The target is arsenate reductase ArsC from Clostridia, possibly one domain of it; enzymes of this family reduce arsenate to arsenite. The binder is a 75-residue minibinder that lays two helices against the target. The site poses a mixed problem: a greasy strip has to be covered, yet acidic side chains crowd its edges, so a binder needs apolar surface and well-placed charge side by side. Structures and outcomes alike are computed here, not measured: each verdict reflects how favorably a model rates the variant's predicted interface.

Target sequence: MKIGYICIGNSCRSQMAEGLTNALENTDIEVYSAGTHPTMQVNPKAVKVMEEIGLDISMYRPKKLENIPDLDIVVTMGCGVECPMKLARYRIDWQIDDPVGKDIDFFRNTRNEIKNKVLDLLKQIEEGKYA

Starting binder sequence: GAEERAKRKIWRKANNARFKMVQRYYYDEYDDEDEYERKKKKLKKLFKRMKKAYKKGGSVKELKKYLKLIKKVAA

Predicted starting complex, target first:
């Protein structure tokens, strides 16, 4: 099963979602992330808040949608992404606020929100919702 | 290719081991704070070395050596 997390920059929300999904040890899931307009690097505040919970995403790289394979599930972060038909069998929009330009506490809240949504998604997959 | 996929998998396993240790200490209300802090410091050093080896094109064998050490400390 292939899951992809898509936001505009692929520097904050989608990178944190990729890191959290990988950490929750679903070995049957290949996890990807991409952006419609990828930035140069993962946002340093995202790296910091993920390190606080024991995850190092500093080696992750922002990438374009064309650089990831076709997906089973695409998850968007409320950025109005316009390419879901080519990329995925199922589409989910989490509508998570963009933390770019906000303080570290905003990033912590975003991380926690994404963690809860990742946990819910993995539970739904385990229960066969996306078979 | 295959070698790069293997290196990413080893890195992911190391990350997962540290993540699980951190979650256990905060959610299980672990009382031995001194032991936890010692483990944190050891893991920080091991991760720094592993990351450096990865960036310099370190072998799968070398990265697996770091993974074994990280799992032992995080246990």
């Amino acid at each position: 099963m292939k899951i992809g997390y898509i936001c505009i920059g692929n520097s904050c929300r989608s990178q944190m979602a990729e890191g959290l999904t990988n950490a929750l040890e679903n070995t049957d899931i290949e996890v990807y992330s991409a952006g419609t307009h990828p930035t140069m690097q993962v946002n340093p505040k995202a790296v910091k808040v993920m390190e606080e919970i024991g995850l190092d995403i500093s080696m992750y790289r922002p990438k374009k949608l064309e650089n990831i394979p076709d997906l089973d599930i695409v998850v968007t972060m409320g950025c109005g992404v316009e390419c879901p038909m080519k990329l995925a069998r199922y589409r989910i929009d989490w509508q998570i606020d963009d933390p770019v330009g906000k303080d570290i506490d905003f990033f912590r809240n975003t991380r926690n929100e994404i963690k809860n949504k990742v946990l819910d998604l993995l539970k739904q997959i385990e229960e066969g919702k996306y078979a | 290719g295959a070698e790069e996929r293997a290196k990413r998998k080893i890195w992911r396993k190391a990350n997962n081991a540290r993540f699980k240790m951190v979650q256990r200490y905060y959610y299980d209300e672990y009382d031995d704070e001194d032991e936890y802090e010692r483990k944190k410091k050891k893991l920080k050093k091991l991760f720094k070395r592993m990351k450096k080896a990865y960036k310099k094109g370190g072998s799968v064998k070398e990265l697996k050596k770091y993974l074994k050490l990280i799992k032992k400390v995080a246990a």

On the target, A23, L24, I53, L55 and M59 supply the greasy surface, E25, E51, E52 and D56 supply negative charge, and K115 is a lone positive charge at one edge. On the binder, helix 1 contributes W11, R12, N15, N16, R18, F19, V22, Q23 and Y27, while helix 2 contributes K51 and Y54. The starting design is the first current lead, and each candidate is compared with the lead of its moment.

Q: The first candidate carries two edits in binder helix 1, R to H at position 18 and F to I at position 19. R18 hydrogen-bonds through its side chain to the backbone of target G54 and rests against that residue; F19 covers A23, L24, I53 and L55. Should this pair be considered a predicted gain-of-binding variant?

A: No, it is predicted to lose binding, and the starting design stays the lead. The model offers no dependable placement for H18 or I19, so their contacts can't be read. A likely factor is that isoleucine is smaller than phenylalanine and fills less of the greasy patch.

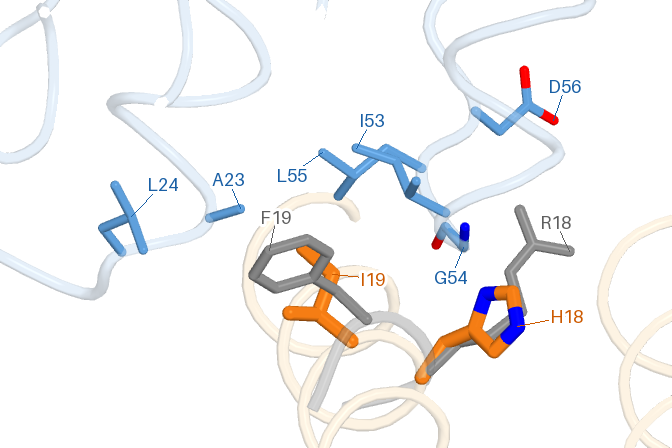
The binder edits F19I and R18H laid onto the earlier design's pose, with old side chains in gray, new ones in orange and target residues A23, L24, I53, G54, L55 and D56 in blue. Here and below, any dashes link polar atoms that lie close in one sampled model; only those that persist from model to model count as bonds in the text.

Q: Next come M to V at position 21 and V to Y at position 22, both in helix 1. M21 has no steady contact with the target, while V22 touches I53. What consequence do these edits have for the predicted binding of the binder to the target?

A: Binding is predicted to become stronger, and both edits carry forward. Y22 now lies against E52, I53 and G54, and V21 still touches nothing steadily. Elsewhere, R18 gains a salt bridge with E51, while Y27 loses its hydrogen bond to K115. Tyrosine's larger side chain probably helps by covering more of the target than valine can.

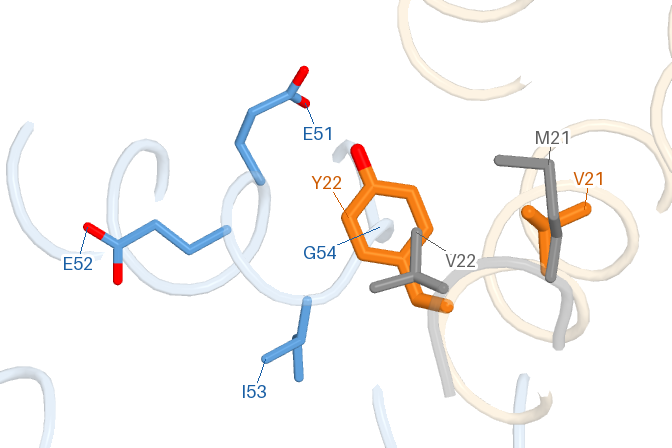
The binder edits V22Y and M21V beside target residues E51, E52, I53 and G54.

Q: This candidate moves to helix 2, with F to M at position 47, K to E at position 48 and K to L at position 55. F47 only grazes D56, K48 has no steady contact, and K55 rests on M59. I would be grateful to learn whether the variant is expected to keep, gain or lose binding to the target.

A: It is likely to gain binding, and by a large margin in the prediction, so all three edits join the lead. L55 keeps the contact with M59, M47 still only grazes D56, and E48 brings a negative charge close to the negative D56. That last contact looks unfavorable, so it doesn't explain the gain. Leucine's apolar match to methionine may, though the three edits are not separated.

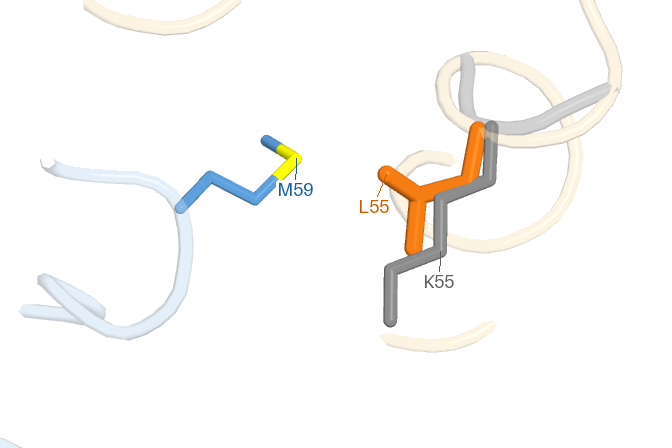
The binder edit K55L beside target residue M59.

Q: Back in helix 1, a candidate combines N to K at position 15, F to W at position 19 and Y to F at position 22. N15 touches L55 and D56, and its side chain hydrogen-bonds to the backbone of D56. F19 covers A23, L24, I53 and L55, and Y22 covers E52, I53 and G54. I'm worried these edits might wreck the predicted binding. Should I be?

A: Yes, binding is predicted to worsen greatly, and the current lead stands. None of the three new side chains has a trustworthy modelled position. Tryptophan is bulkier than phenylalanine and may not fit the same greasy patch, but the blame can't be divided among the edits.

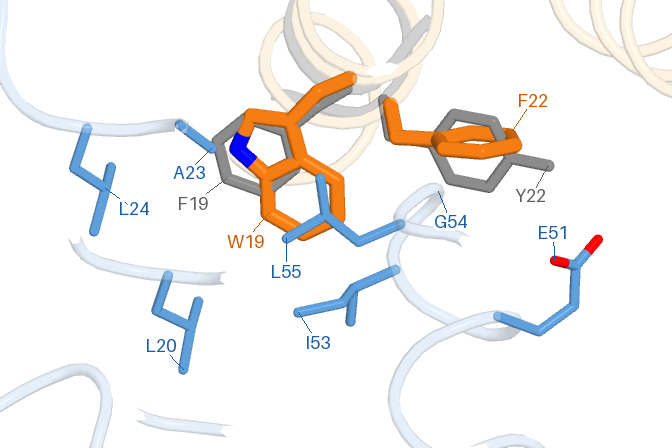
The binder edits F19W and Y22F laid onto the earlier design's pose, with target residues L20, A23, L24, E51, I53, G54 and L55.

Q: Two edits now span both helices: Y to L at position 22 and K to E at position 51. Y22 lies against E52, I53 and G54. K51 forms a salt bridge with D56, hydrogen-bonds to S58 and touches M59. Do they bring about stronger predicted binding than that of the current lead?

A: No, binding is predicted to weaken by a large margin, so neither edit is kept. The new contacts are too uncertain to describe. One probable contributor is charge: glutamate at position 51 would repel D56 where lysine attracts it.

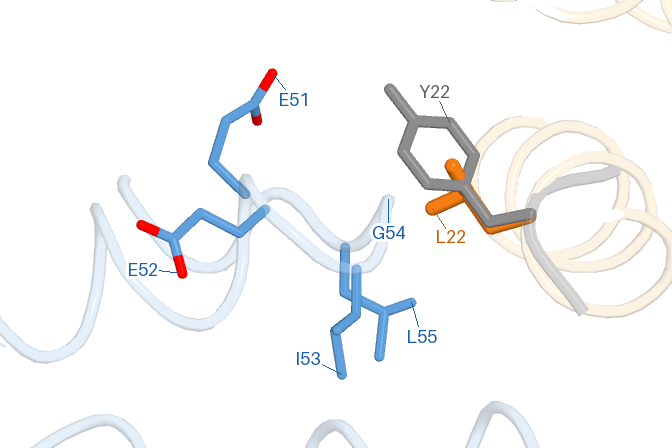
The binder edit Y22L laid onto the earlier design's pose, with target residues E51, E52, I53, G54 and L55.

Q: Consider N to E at position 15 with K to V at position 51. Both old residues meet D56, N15 by a hydrogen bond to its backbone and K51 by a salt bridge; N15 also touches L55, and K51 also reaches S58 and M59. If these were the only differences from the current lead, would predicted binding remain the same?

A: No, it would decrease sharply, and the lead is unchanged. Neither E15 nor V51 is placed with confidence. The pair adds a negative charge near D56 and removes a positive one, which plausibly leaves that acid poorly matched.

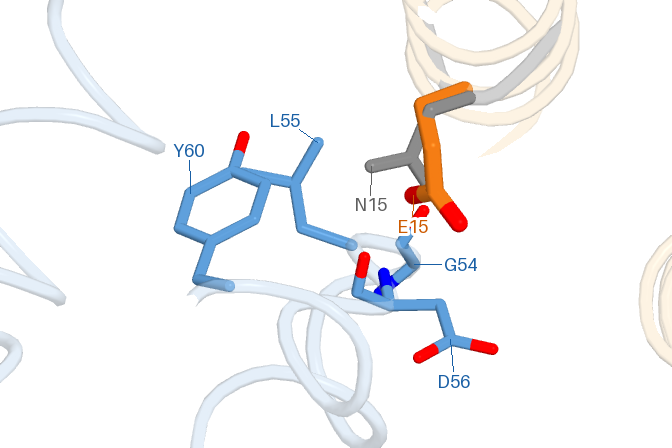
The binder edit N15E laid onto the earlier design's pose, with target residues G54, L55, D56 and Y60.

Q: Three helix 1 edits arrive together: N to L at position 15, N to F at position 16 and Q to W at position 23. N15 bonds to the backbone of D56 and touches L55, N16 bonds to the backbone of N22 and touches A23, and Q23 hydrogen-bonds to K115. Should this be considered a predicted gain-of-binding variant?

A: No, a large loss of binding is predicted, and the lead stays as it was. The model leaves the new side chains without a reliable position. Leucine and phenylalanine side chains can't form hydrogen bonds like those of the two asparagines, which may be part of the cost.

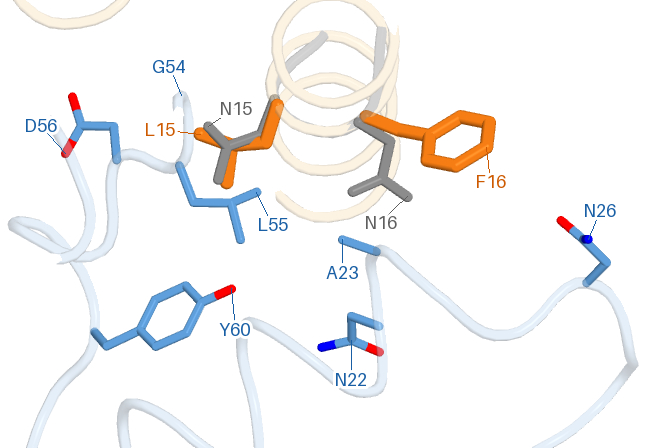
The binder edits N16F and N15L laid onto the earlier design's pose, with target residues N22, A23, N26, G54, L55, D56 and Y60.

Q: The next candidate pairs N to F at position 15 with K to W at position 51. As before, N15 holds the backbone of D56 and touches L55, while K51 pairs with the charge of D56, bonds to S58 and touches M59. What consequence do the edits have for predicted binding?

A: Binding is predicted to become much weaker, and the edits are dropped. No new contacts can be stated with confidence. Two aromatic rings add greasy surface, but neither carries a charge to answer D56, a likely weakness.

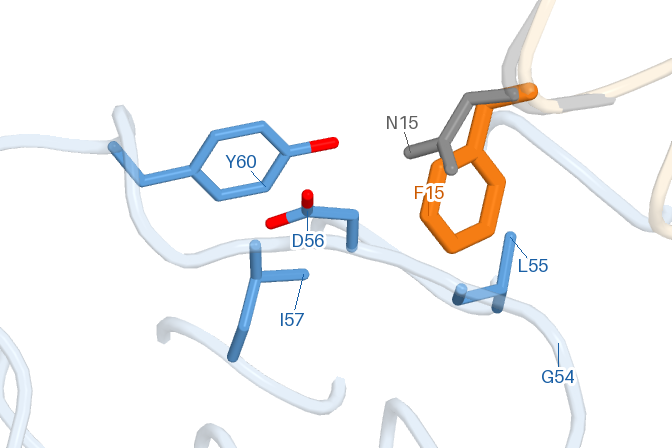
The binder edit N15F laid onto the earlier design's pose, with target residues G54, L55, D56, I57 and Y60.

Q: Now R to P at position 18 in helix 1 joins L to M at position 55 in helix 2. R18 has a salt bridge with E51 and a side-chain hydrogen bond to the backbone of G54, which it also touches; L55 rests on M59. Is this variant expected to keep, gain or lose binding to the target?

A: It is likely to lose binding, with a large predicted drop, so the lead holds. Neither replacement settles into a clear modelled position. Proline tends to disrupt helices and carries no charge for E51, so it is the more likely culprit, though the edits were not tested apart.

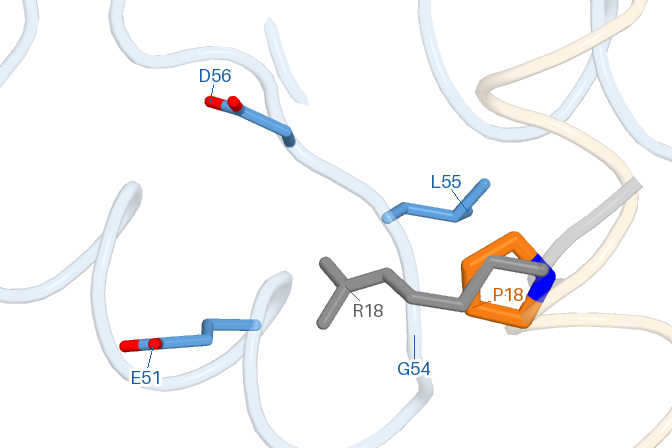
The binder edit R18P beside target residues E51, G54, L55 and D56.

Q: A gentler edit at the same place, R to K at position 18, comes with K to M at position 51. R18 pairs with E51 and holds G54; K51 pairs with D56, bonds to S58 and touches M59. I'm worried this might wreck the predicted binding. Should I be?

A: Yes, binding is predicted to worsen greatly, and the lead remains. The contacts of K18 and M51 stay unresolved. K18 keeps its positive charge, but methionine has none, so losing the charge opposite D56 is a reasonable suspect.

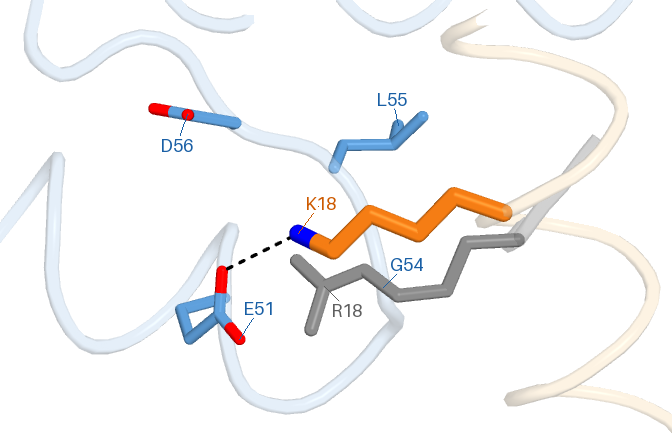
The binder edit R18K beside target residues E51, G54, L55 and D56.

Q: Two helix 2 edits follow, K to T at position 44 and L to I at position 55. K44 makes only slight contact with E51, and L55 rests on M59. Do they bring about stronger predicted binding than that of the current lead?

A: No; predicted binding about matches the reference, so the lead is kept. T44 still makes slight contact with E51, and I55 now makes only slight contact with M59. Leucine and isoleucine are both apolar and equal in size, which may be why so little changes.

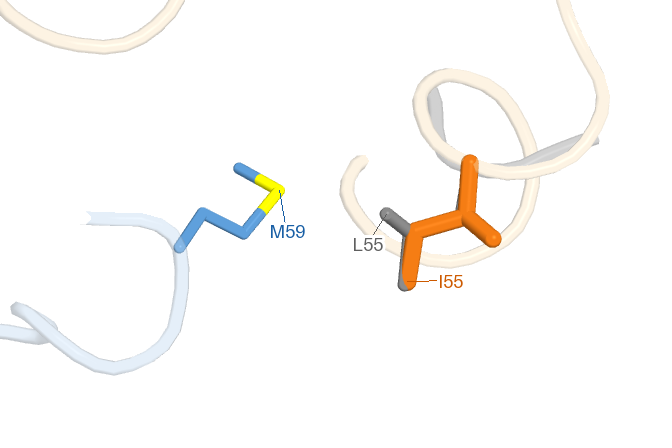
The binder edit L55I beside target residue M59.

Q: Three helix 1 edits come next: R to K at position 12, K to R at position 20 and Y to D at position 27. R12 touches N22, K20 has no steady contact, and Y27 only grazes K115. If these were the only differences from the current lead, would predicted binding remain the same?

A: No, it would increase, and all three edits carry forward. K12 still touches N22 and adds a salt bridge with E25, while R20 and D27 have no steady contact. The new charge pair with E25 is the likeliest reason the contacts offer, although arginine carries the same charge and the edits came together.

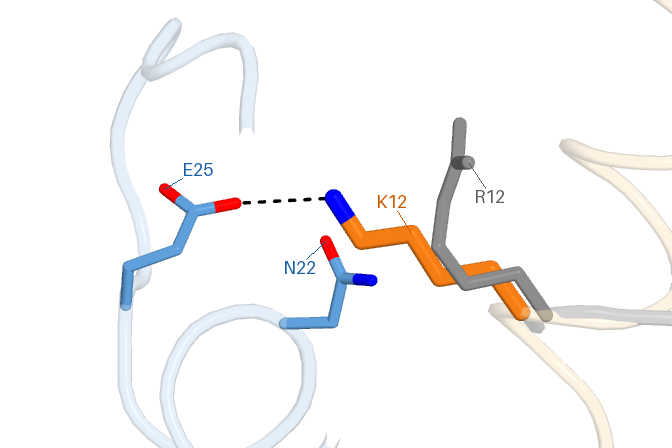
The binder edit R12K beside target residues N22 and E25.

Q: With the lead updated, R18 pairs with E51 and touches G54. The candidate changes R to H at position 18, Y to W at position 22 and Y to E at position 26. Y22 covers E52, I53 and G54, and Y26 only grazes E52. Should this be considered a predicted gain-of-binding variant?

A: No, it is predicted to lose much of its binding, and the lead stays. H18 hydrogen-bonds to the backbone of G54 and still touches that residue, W22 reaches only I53, and E26 touches nothing steadily. K44 picks up a salt bridge with E51, but K12 loses its own with E25. The narrower coverage from position 22 may be part of the cost.

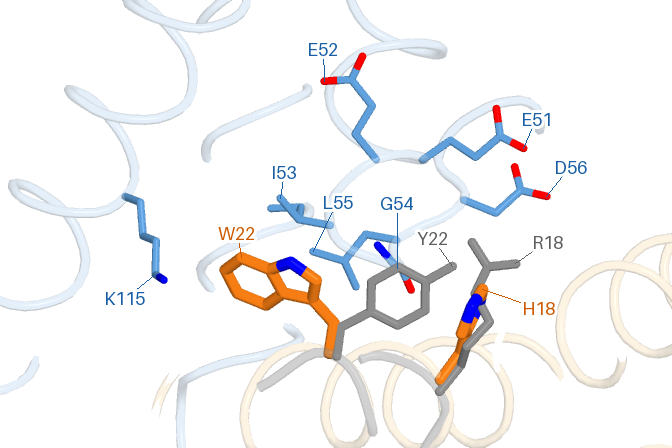
The binder edits Y22W and R18H beside target residues E51, E52, I53, G54, L55, D56 and K115.

Q: Another helix 1 set has K to N at position 12, R to H at position 18 and Q to G at position 23. K12 touches N22 and pairs with E25, R18 pairs with E51 and touches G54, and Q23 only grazes K115. What consequence do these edits have for predicted binding?

A: Binding is predicted to become much weaker, and nothing is carried forward. The new side chains have no dependable placement. Asparagine is neutral and histidine is at most partly charged, so E25 and E51 probably lose good partners.

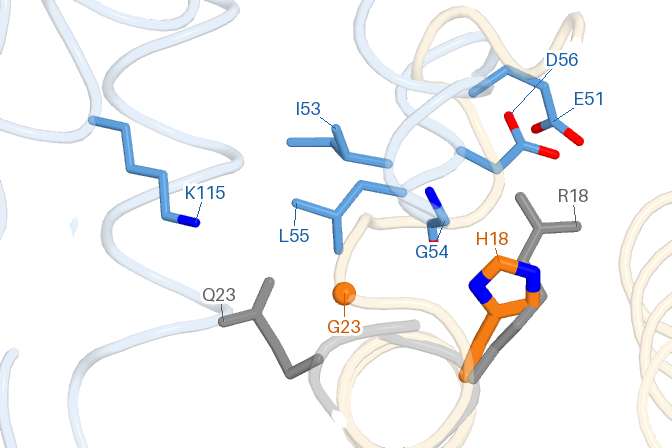
The binder edits R18H and Q23G laid onto the earlier design's pose, with target residues E51, I53, G54, L55, D56 and K115.

Q: This candidate has R to K at position 18, F to M at position 19 and Y to A at position 22. R18 pairs with E51 and touches G54, F19 covers A23, L24, I53 and L55, and Y22 covers E52, I53 and G54. Is the variant expected to keep, gain or lose binding to the target?

A: It is likely to lose binding, again by a large predicted margin, and the lead is unchanged. The model gives no firm contacts for the replacements. Alanine is far smaller than tyrosine and probably leaves much of that surface bare.

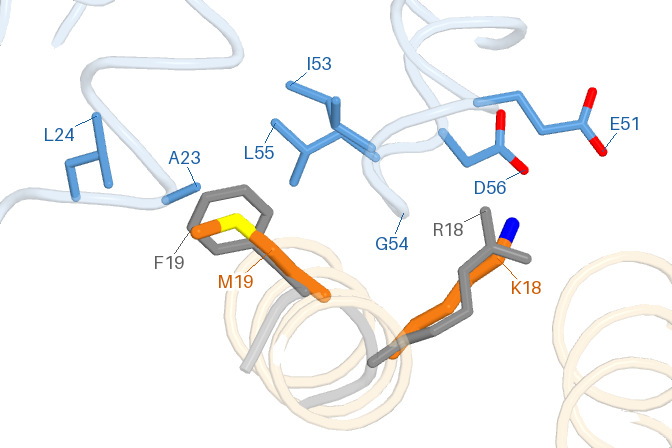
The binder edits F19M and R18K beside target residues A23, L24, E51, I53, G54, L55 and D56.

Q: Consider K to Y at position 12, R to F at position 18 and K to L at position 44. K12 touches N22 and pairs with E25, R18 pairs with E51 and touches G54, and K44 only grazes E51. I'm worried these edits might wreck the predicted binding. Should I be?

A: Yes, binding is predicted to worsen greatly, so the edits are rejected. Where the new side chains sit remains unclear. Three positive charges disappear near acidic E25 and E51, a plausible reason for the loss.

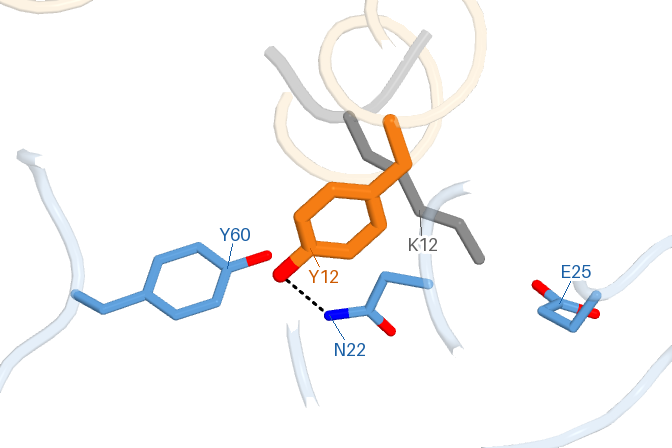
The binder edit K12Y beside target residues N22, E25 and Y60.

The overall best is therefore the lead that gained K12, R20 and D27, on top of V21, Y22, M47, E48 and L55. Its predicted binding is far stronger than that of the starting design.

Final binder sequence: GAEERAKRKIWKKANNARFRVYQRYYDDEYDDEDEYERKKKKLKKLMERMKKAYLKGGSVKELKKYLKLIKKVAA

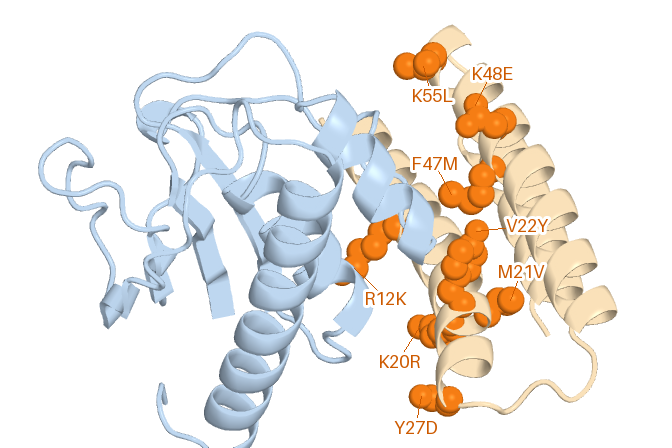
The whole final complex, with the target in pale blue, the binder in pale orange and the side chains that differ from the start as orange spheres.

What does this target want from a binder? The predictions favor a greasy center framed by positive charge. In helix 1, phenylalanine at position 19 covers A23, L24, I53 and L55; isoleucine, tryptophan and methionine all appear in weaker candidates. Position 22 favors tyrosine, which spans E52, I53 and G54, over the original valine, and phenylalanine, leucine, tryptophan and alanine all came with losses. In helix 2, position 55 favors an apolar side chain against M59, with leucine and isoleucine about equal. W11 and Y54 also touch M59, but neither was varied.

Around that center, the predictions favor lysine at 12 for E25, arginine at 18 for E51 and G54, and lysine at 51 for D56 and S58. Lysine at 18 appears only in losing candidates, so charge alone may not be enough there. Asparagines at 15 and 16 suit the exposed backbone of D56 and N22, and every replacement tried there came with a large loss.

What the predictions advise avoiding is negative charge at 15 or 51 facing D56, proline at 18, and greasy side chains in place of the polar and charged residues at the rim. E48 sits near D56 in the best design, so one like charge can evidently be tolerated. Most of these edits were tested in groups, so the lesson for any single position remains tentative.